# Side-chain swaps in a minibinder against an NTF2 family protein

A tryptophan on a β-strand marks this site on a nuclear transport factor 2 (NTF2) family protein from Caulobacteraceae. A second tryptophan lies nearby, alongside a helical surface of mixed charged and nonpolar residues. The binder is a helical protein of 80 residues.

Target: MRTRMFAGAMAALALEGAAASAALADPRDEARVRQTVLAVPTNSDLRAFDAIAPLFAEQVVVDYTSLWGGTPDRMTPQALMTAWARVLPGFDATWHEIGEIEVRVTGDQASATTTVDARHWLGEGFWRVTGRYEFTLSRLEGRWRITRMALAATGEEGERALVERAVQRVAGGR

Starting binder: EKTYAEELFENSDNSEDIIFIIQFYRLIELLELAKEAGDYDEEEFEFYLSMAGLYLDYFEKKGPGFNIEFLKELYDEVKN

The predicted pose of the binder on its target:
Amino acid sequence: MRTRMFAGAMAALALEGAAASAALADPRDEARVRQTVLAVPTNSDLRAFDAIAPLFAEQVVVDYTSLWGGTPDRMTPQALMTAWARVLPGFDATWHEIGEIEVRVTGDQASATTTVDARHWLGEGFWRVTGRYEFTLSRLEGRWRITRMALAATGEEGERALVERAVQRVAGGR
Amino acid sequence: EKTYAEELFENSDNSEDIIFIIQFYRLIELLELAKEAGDYDEEEFEFYLSMAGLYLDYFEKKGPGFNIEFLKELYDEVKN
């Protein structure tokens, strides 16, 4: 009886410990991560860069190599917003349609994935990219911050050169 | 199943009008989500309300050519 009771207590403590750990996890963390991820494309279509920058950690790995080649960049949110401000306002409009955001939270770390269908217009020009976004996040000072944002492009339609026209428009007047 | 937005993009050549309509409905959806969240989650309420506010700011700067005051009143109603 004592040996079985101790073994049962150890198993129960292990299960109770796992259950207590799960109970200590904030059930709102998945929603907060989903909200953080949703805000990036939504606010980018509004050119609301000041509302996007706080969503990132002070160092973020940005991997758009599936579309542009090269290697992933490590940058500040301010550098990322400067880069986007040089191109996004040059389009007449953009629209990022994203799918269901699948979230996984483990302690102070999280990952999120979603599909994206990004459409860009400038005059008679049109450019569309489809693919998947992958995000990695950390909980820092009580807030979820994106530490990695990667695009795995799977389809492309229209004129990729529209991006160069958008950049020239911002620079020129612009 | 296609969303209303996806059907509009597939059936229209006038992207500026379609973009405006979709952004209008997204603003309404955000306000409904904020109103619903206000009953149980202050953080979620503030999130949806702040995003709706960004849409109102965008519409004010763009000058949509229709009665934006209705949207402002709806926003204020949800906020209070």

All structures and outcomes here are a model's predictions, and none comes from an experiment. Each round is compared with the baseline, the best design up to that point.

## 1. Thr3Pro + Leu54Gln + Lys62Arg

With Thr3Pro + Leu54Gln + Lys62Arg, the design ranks far lower, so the baseline stands. Binder Leu54, on helix 3, originally packs against target Ala48, while Thr3 and Lys62 only graze the target. The variant has no reliable placement. Proline may disturb helix 1, or glutamine may spoil a nonpolar contact, but the effects cannot be separated.

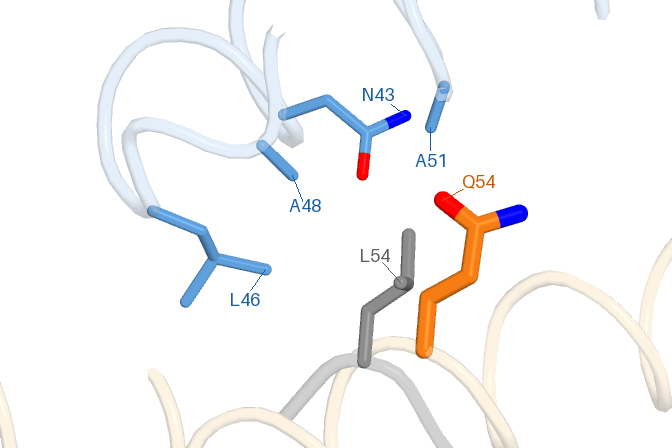
Leu54Gln near target Asn43, Leu46, Ala48 and Ala51, with the old side chain gray, the new one orange and target residues blue. Each close-up shows one of several predicted models, with close polar atoms joined by dashes; the text counts only contacts that most of the models share.

## 2. Gln23Phe

Predicted affinity rises with Gln23Phe, which enters the baseline. The glutamine on helix 2 only brushes target Asp45 and Leu46, whereas phenylalanine packs against both and reaches Trp95. The ring plausibly fills space that a flexible amide leaves open. Elsewhere, binder Asp41 gains a salt bridge to target Arg32, and binder Glu44 and Phe47 meet target Gln35 and Ala39, respectively.

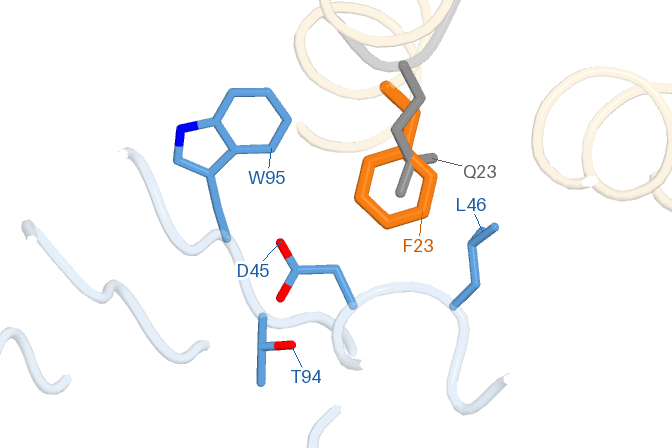
Gln23Phe beside target Asp45, Leu46, Thr94 and Trp95.

## 3. Glu43Asp + Phe47Trp + Tyr58Ile

Glu43Asp + Phe47Trp + Tyr58Ile ranks far below the baseline and is dropped. All three positions lie on helix 3: Glu43 forms a salt bridge with target Arg32, Phe47 rests on Gln35 and Ala39, and Tyr58 covers Leu46. No convincing complex is predicted after the swaps. A shorter acid, a bulkier ring or the loss of an aromatic face could each contribute.

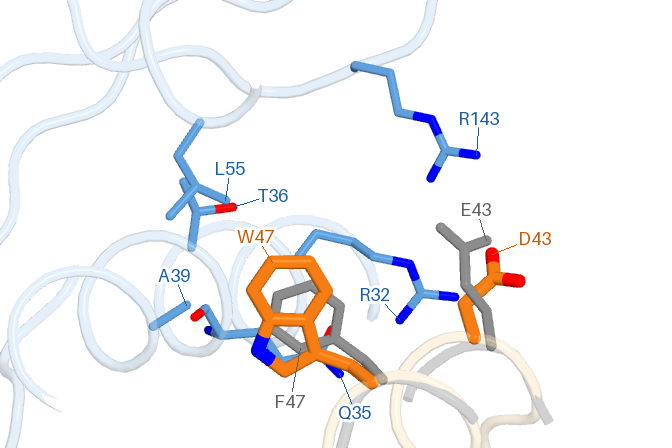
Phe47Trp and Glu43Asp, overlaid on the earlier pose, near target Arg32, Gln35, Thr36, Ala39, Leu55 and Arg143.

## 4. Phe23Ala + Tyr48Glu + Tyr55Asp

Phe23Ala + Tyr48Glu + Tyr55Asp brings a steep fall in predicted affinity and is set aside. In the baseline, Phe23 contacts target Asp45, Leu46 and Trp95, and Tyr48 lies against Gln35 and Leu38. Tyr55 packs on target Thr42 and Leu46 and hydrogen-bonds to the Thr42 backbone. Removing these rings from helices 2 and 3 leaves the binding mode uncertain, probably through lost packing, though no single swap can be blamed.

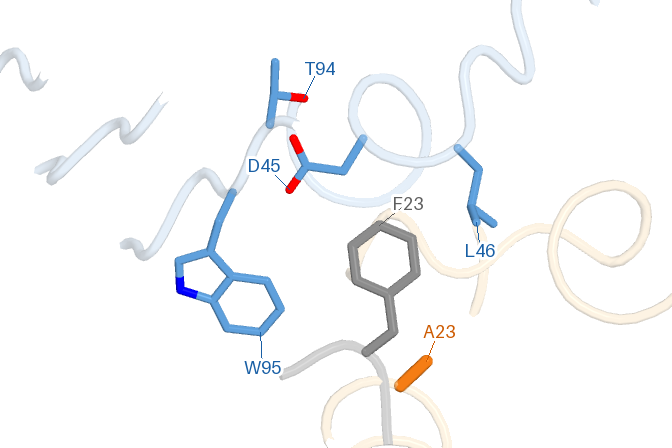
Phe23Ala, overlaid on the earlier pose, with target Asp45, Leu46, Thr94 and Trp95.

## 5. Arg26Ala

For Arg26Ala, predicted affinity is much lower, and the baseline keeps arginine. This helix 2 residue packs against target Thr42 and Trp95, forms a salt bridge with Asp45 and hydrogen-bonds to the His96 backbone. Its long stem and charged tip thus link a target helix to a strand. Alanine offers neither feature, which likely explains why the model cannot place the variant with confidence.

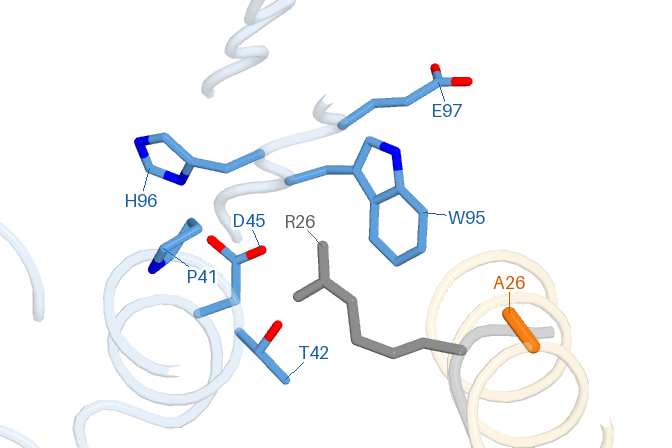
Arg26Ala, overlaid on the earlier pose, among target Pro41, Thr42, Asp45, Trp95, His96 and Glu97.

## 6. Glu44Leu

Glu44Leu ranks higher and is carried forward. On helix 3, glutamate packs only against target Gln35, while leucine also reaches Ala31 and Arg32. Arginine and glutamine have hydrocarbon stems, so this polar-looking patch may suit a nonpolar partner. Binder Asp41 now packs against target Arg28, and binder Met51 against Gln35. Contacts from binder Phe47, Tyr48 and Met51 to target Ala39, Leu38 and Asn43, respectively, are lost.

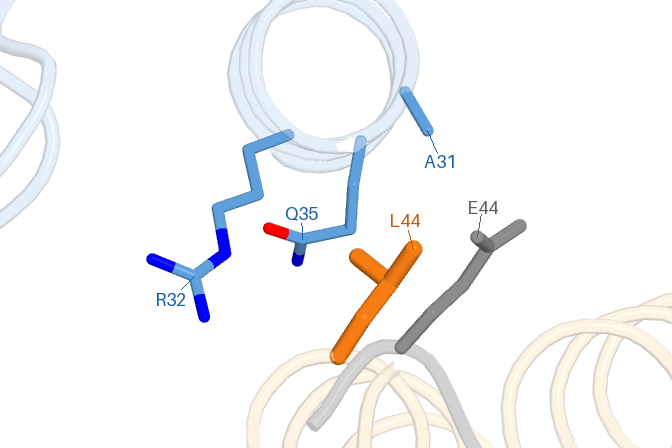
Glu44Leu against target Ala31, Arg32 and Gln35.

## 7. Tyr55Phe

Predicted affinity falls sharply with Tyr55Phe, so tyrosine stays. Without its hydroxyl, this helix 3 residue loses both the hydrogen bond to the backbone of target Thr42 and its packing against that residue. It still touches Leu46, but the binder adopts a different pose. The hydrogen bond appears to fix the binder's orientation in a way the ring alone cannot.

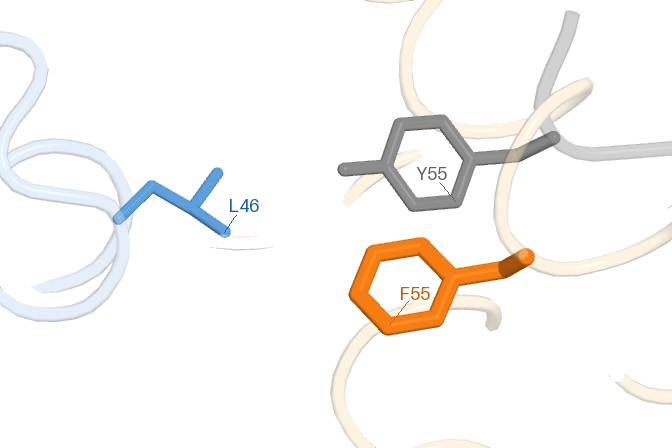
Tyr55Phe near target Leu46, with the old binder overlaid on the new pose.

## 8. Tyr58Lys

The Tyr58Lys variant ranks much lower and is not kept. Tyrosine on helix 3 lies against target Leu46, and with lysine no dependable pose emerges. A flexible, charged side chain is presumably a poor substitute for a broad ring over a leucine.

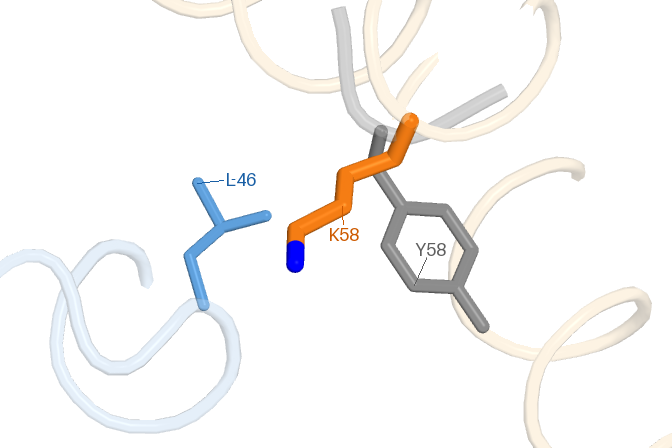
Tyr58Lys beside target Leu46.

## 9. Ala5Leu + Ile18Leu + Ile22Leu

Ala5Leu + Ile18Leu + Ile22Leu has higher predicted affinity and becomes the baseline. Position 22, on helix 2, packs against target Trp95 both before and after. Positions 5 and 18, on helices 1 and 2, make no persistent target contact in either design. The contacts do not explain the gain. Leucine may improve the binder's own packing or helix stability, but no swap is tested alone.

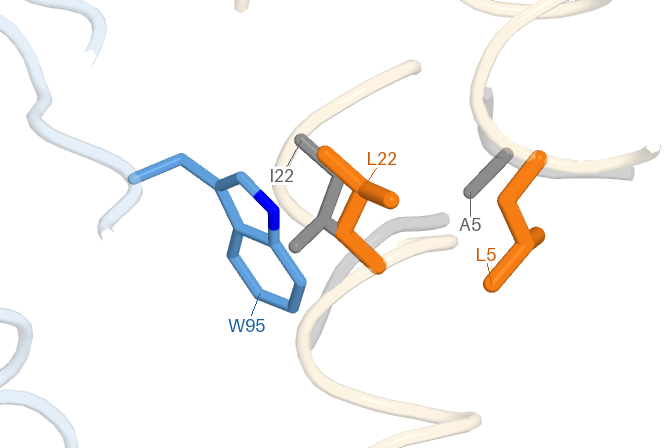
Ile22Leu and Ala5Leu, shown with target Trp95.

## 10. Ser15Ile

Ser15Ile leaves predicted affinity about level, and serine is retained. Either residue on helix 2 packs against target Trp121. The larger nonpolar side chain finds no additional partner, suggesting that bulk here adds little.

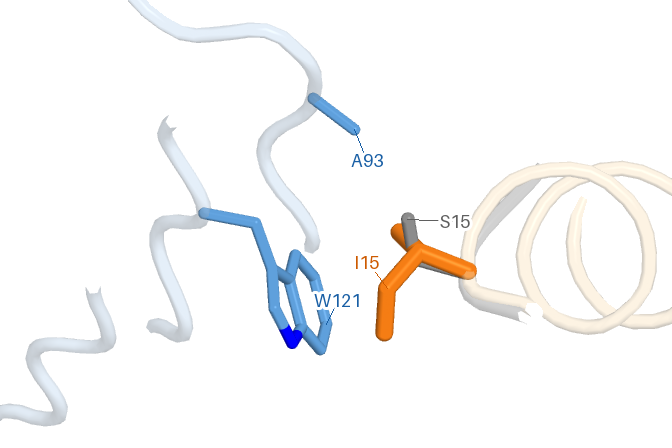
Ser15Ile near target Ala93 and Trp121.

## 11. Tyr58Trp

Tyr58Trp ranks alongside the baseline, which remains in place. Tryptophan covers target Leu46 as tyrosine does. Together with the lysine result, this suggests that the position calls for an aromatic face, with no advantage from a larger one.

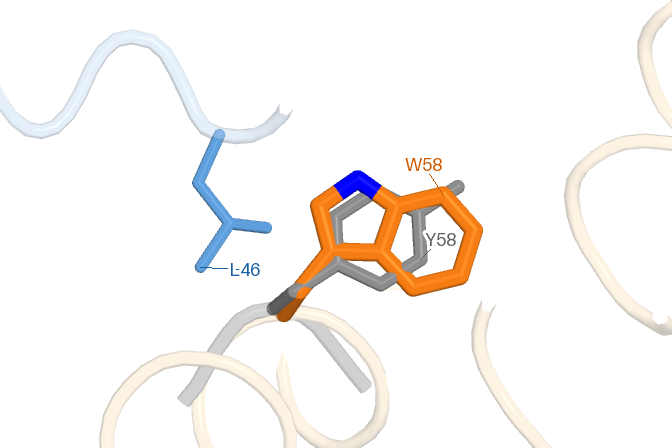
Tyr58Trp against target Leu46.

## 12. Phe47Glu

With Phe47Glu, predicted affinity hardly moves, and the swap is not adopted. The helix 3 phenylalanine now packs against target Gln35 and Arg143. Glutamate keeps the Gln35 contact and forms a salt bridge with Arg143, while binder Met51 gains contact with target Leu38. Charge pairing seems to compensate for the lost ring.

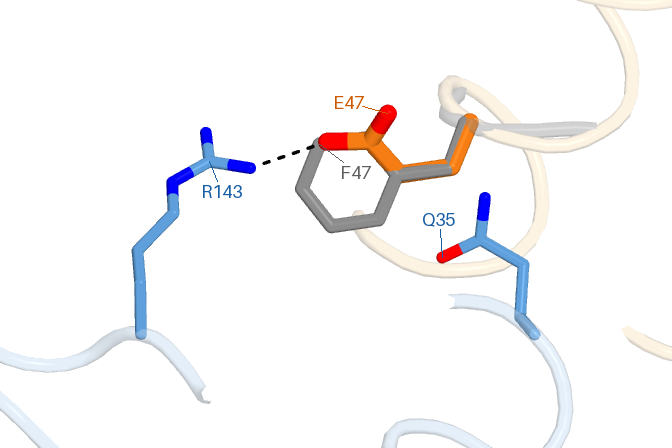
Phe47Glu with target Gln35 and Arg143.

## 13. Glu7Gln

Glu7Gln makes no appreciable difference to the ranking, so the baseline holds. Neither side chain on helix 1 has a lasting target contact, consistent with this charge mattering little to the interface.

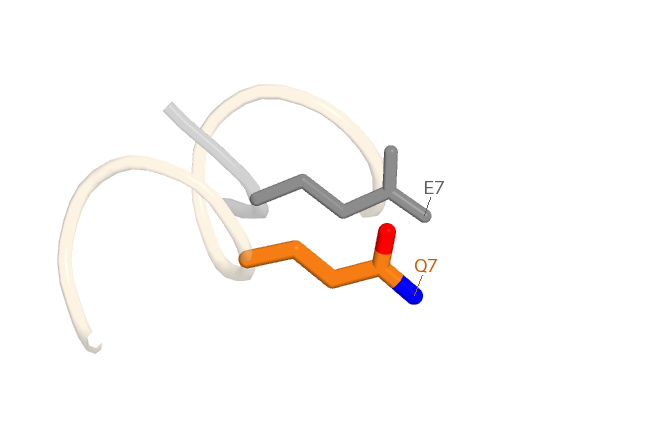
Glu7Gln, with no target residue close enough to draw.

## 14. Glu6Asp + Arg26Leu + Leu44Phe

Predicted affinity is far lower for Glu6Asp + Arg26Leu + Leu44Phe, which is discarded. The variant lacks a trustworthy pose. Binder Glu6, on helix 1, has no stable target contact to lose, but leucine cannot reproduce the bonds from Arg26 to target Asp45 and His96. Round 5 makes that a likely cause, although phenylalanine at position 44 may also fit poorly against target Ala31, Arg32 and Gln35.

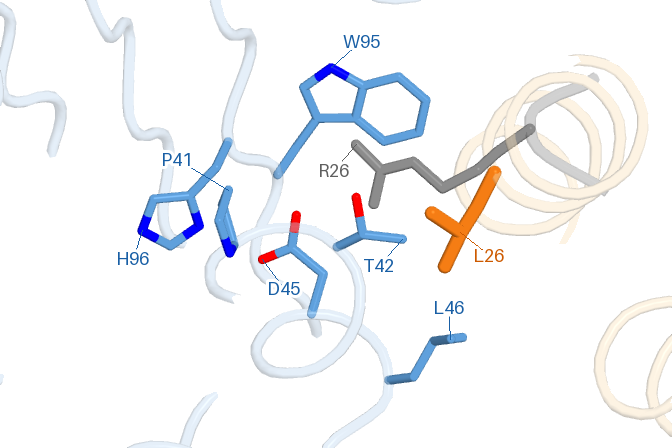
Arg26Leu among target Pro41, Thr42, Asp45, Leu46, Trp95 and His96.

## 15. Leu33Arg + Leu54Phe + Tyr55Lys

Leu33Arg + Leu54Phe + Tyr55Lys drops far down the ranking and is left behind. In the baseline, Leu33 on helix 2 only skims target Leu38, and Leu54 lightly touches Asn43, Leu46, Ala48 and Ala51. The variant cannot be placed reliably. Given round 7, losing Tyr55 and its bond to target Thr42 may be enough, though the other swaps could contribute.

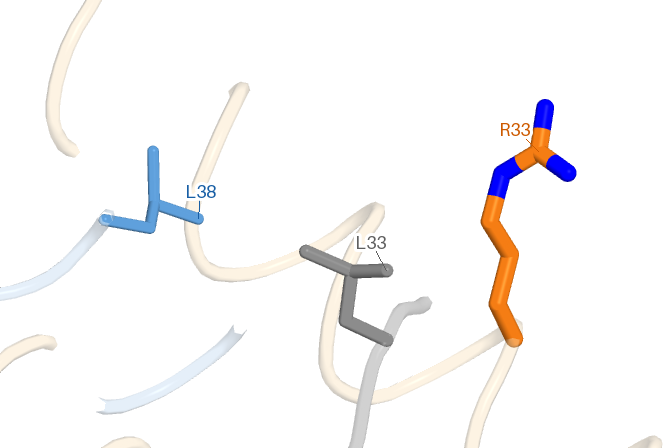
Leu33Arg, overlaid on the earlier pose, near target Leu38.

## 16. Glu29Lys

After Glu29Lys, predicted affinity is essentially unchanged, and the baseline keeps glutamate. This helix 2 position has no consistent target contact with either charge, which probably explains why the reversal is tolerated.

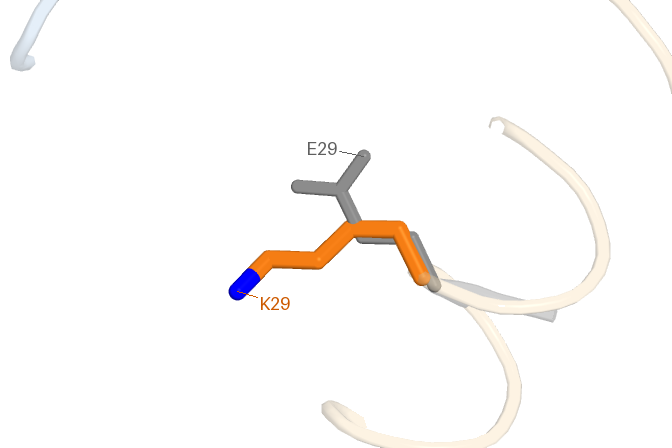
Glu29Lys, with no target residue within drawing range.

## The final design

The best design is the baseline from round 9, carrying Ala5Leu + Ile18Leu + Ile22Leu + Gln23Phe + Glu44Leu. It ranks far above the starting binder, and its interface is predicted with confidence.

Final binder: EKTYLEELFENSDNSEDLIFILFFYRLIELLELAKEAGDYDEELFEFYLSMAGLYLDYFEKKGPGFNIEFLKELYDEVKN

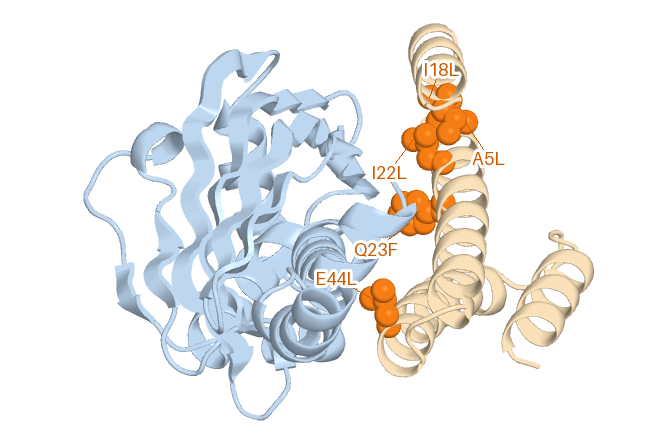
The final complex, with the target pale blue, the binder pale orange and side chains that differ from the start shown as orange spheres.

## What the target wants

The predictions favor nonpolar packing held in place by precise polar bonds. On helix 2, binder Arg26 supplies the length and charge to reach target Asp45 and the His96 backbone, while joining Leu22 and Phe23 around Trp95. Phenylalanine is preferred to glutamine at position 23. Binder Phe9, Ser15 and Ile19 cover target Trp121.

On helix 3, the predictions favor tyrosine at position 55, for its hydrogen bond to target Thr42, and tyrosine or tryptophan at position 58, over Leu46. Leucine at position 44 suits target Ala31, Arg32 and Gln35. Binder Tyr48 and Met51 add packing along that target helix, and the acids at binder positions 41 and 43 pair with Arg32. Position 47 accepts phenylalanine or glutamate.

The modelled interface argues against replacing Arg26 with a nonpolar residue, removing the Tyr55 hydroxyl or putting lysine at position 58. Extra bulk at position 15 and the charge changes at positions 7 and 29 bring no predicted benefit.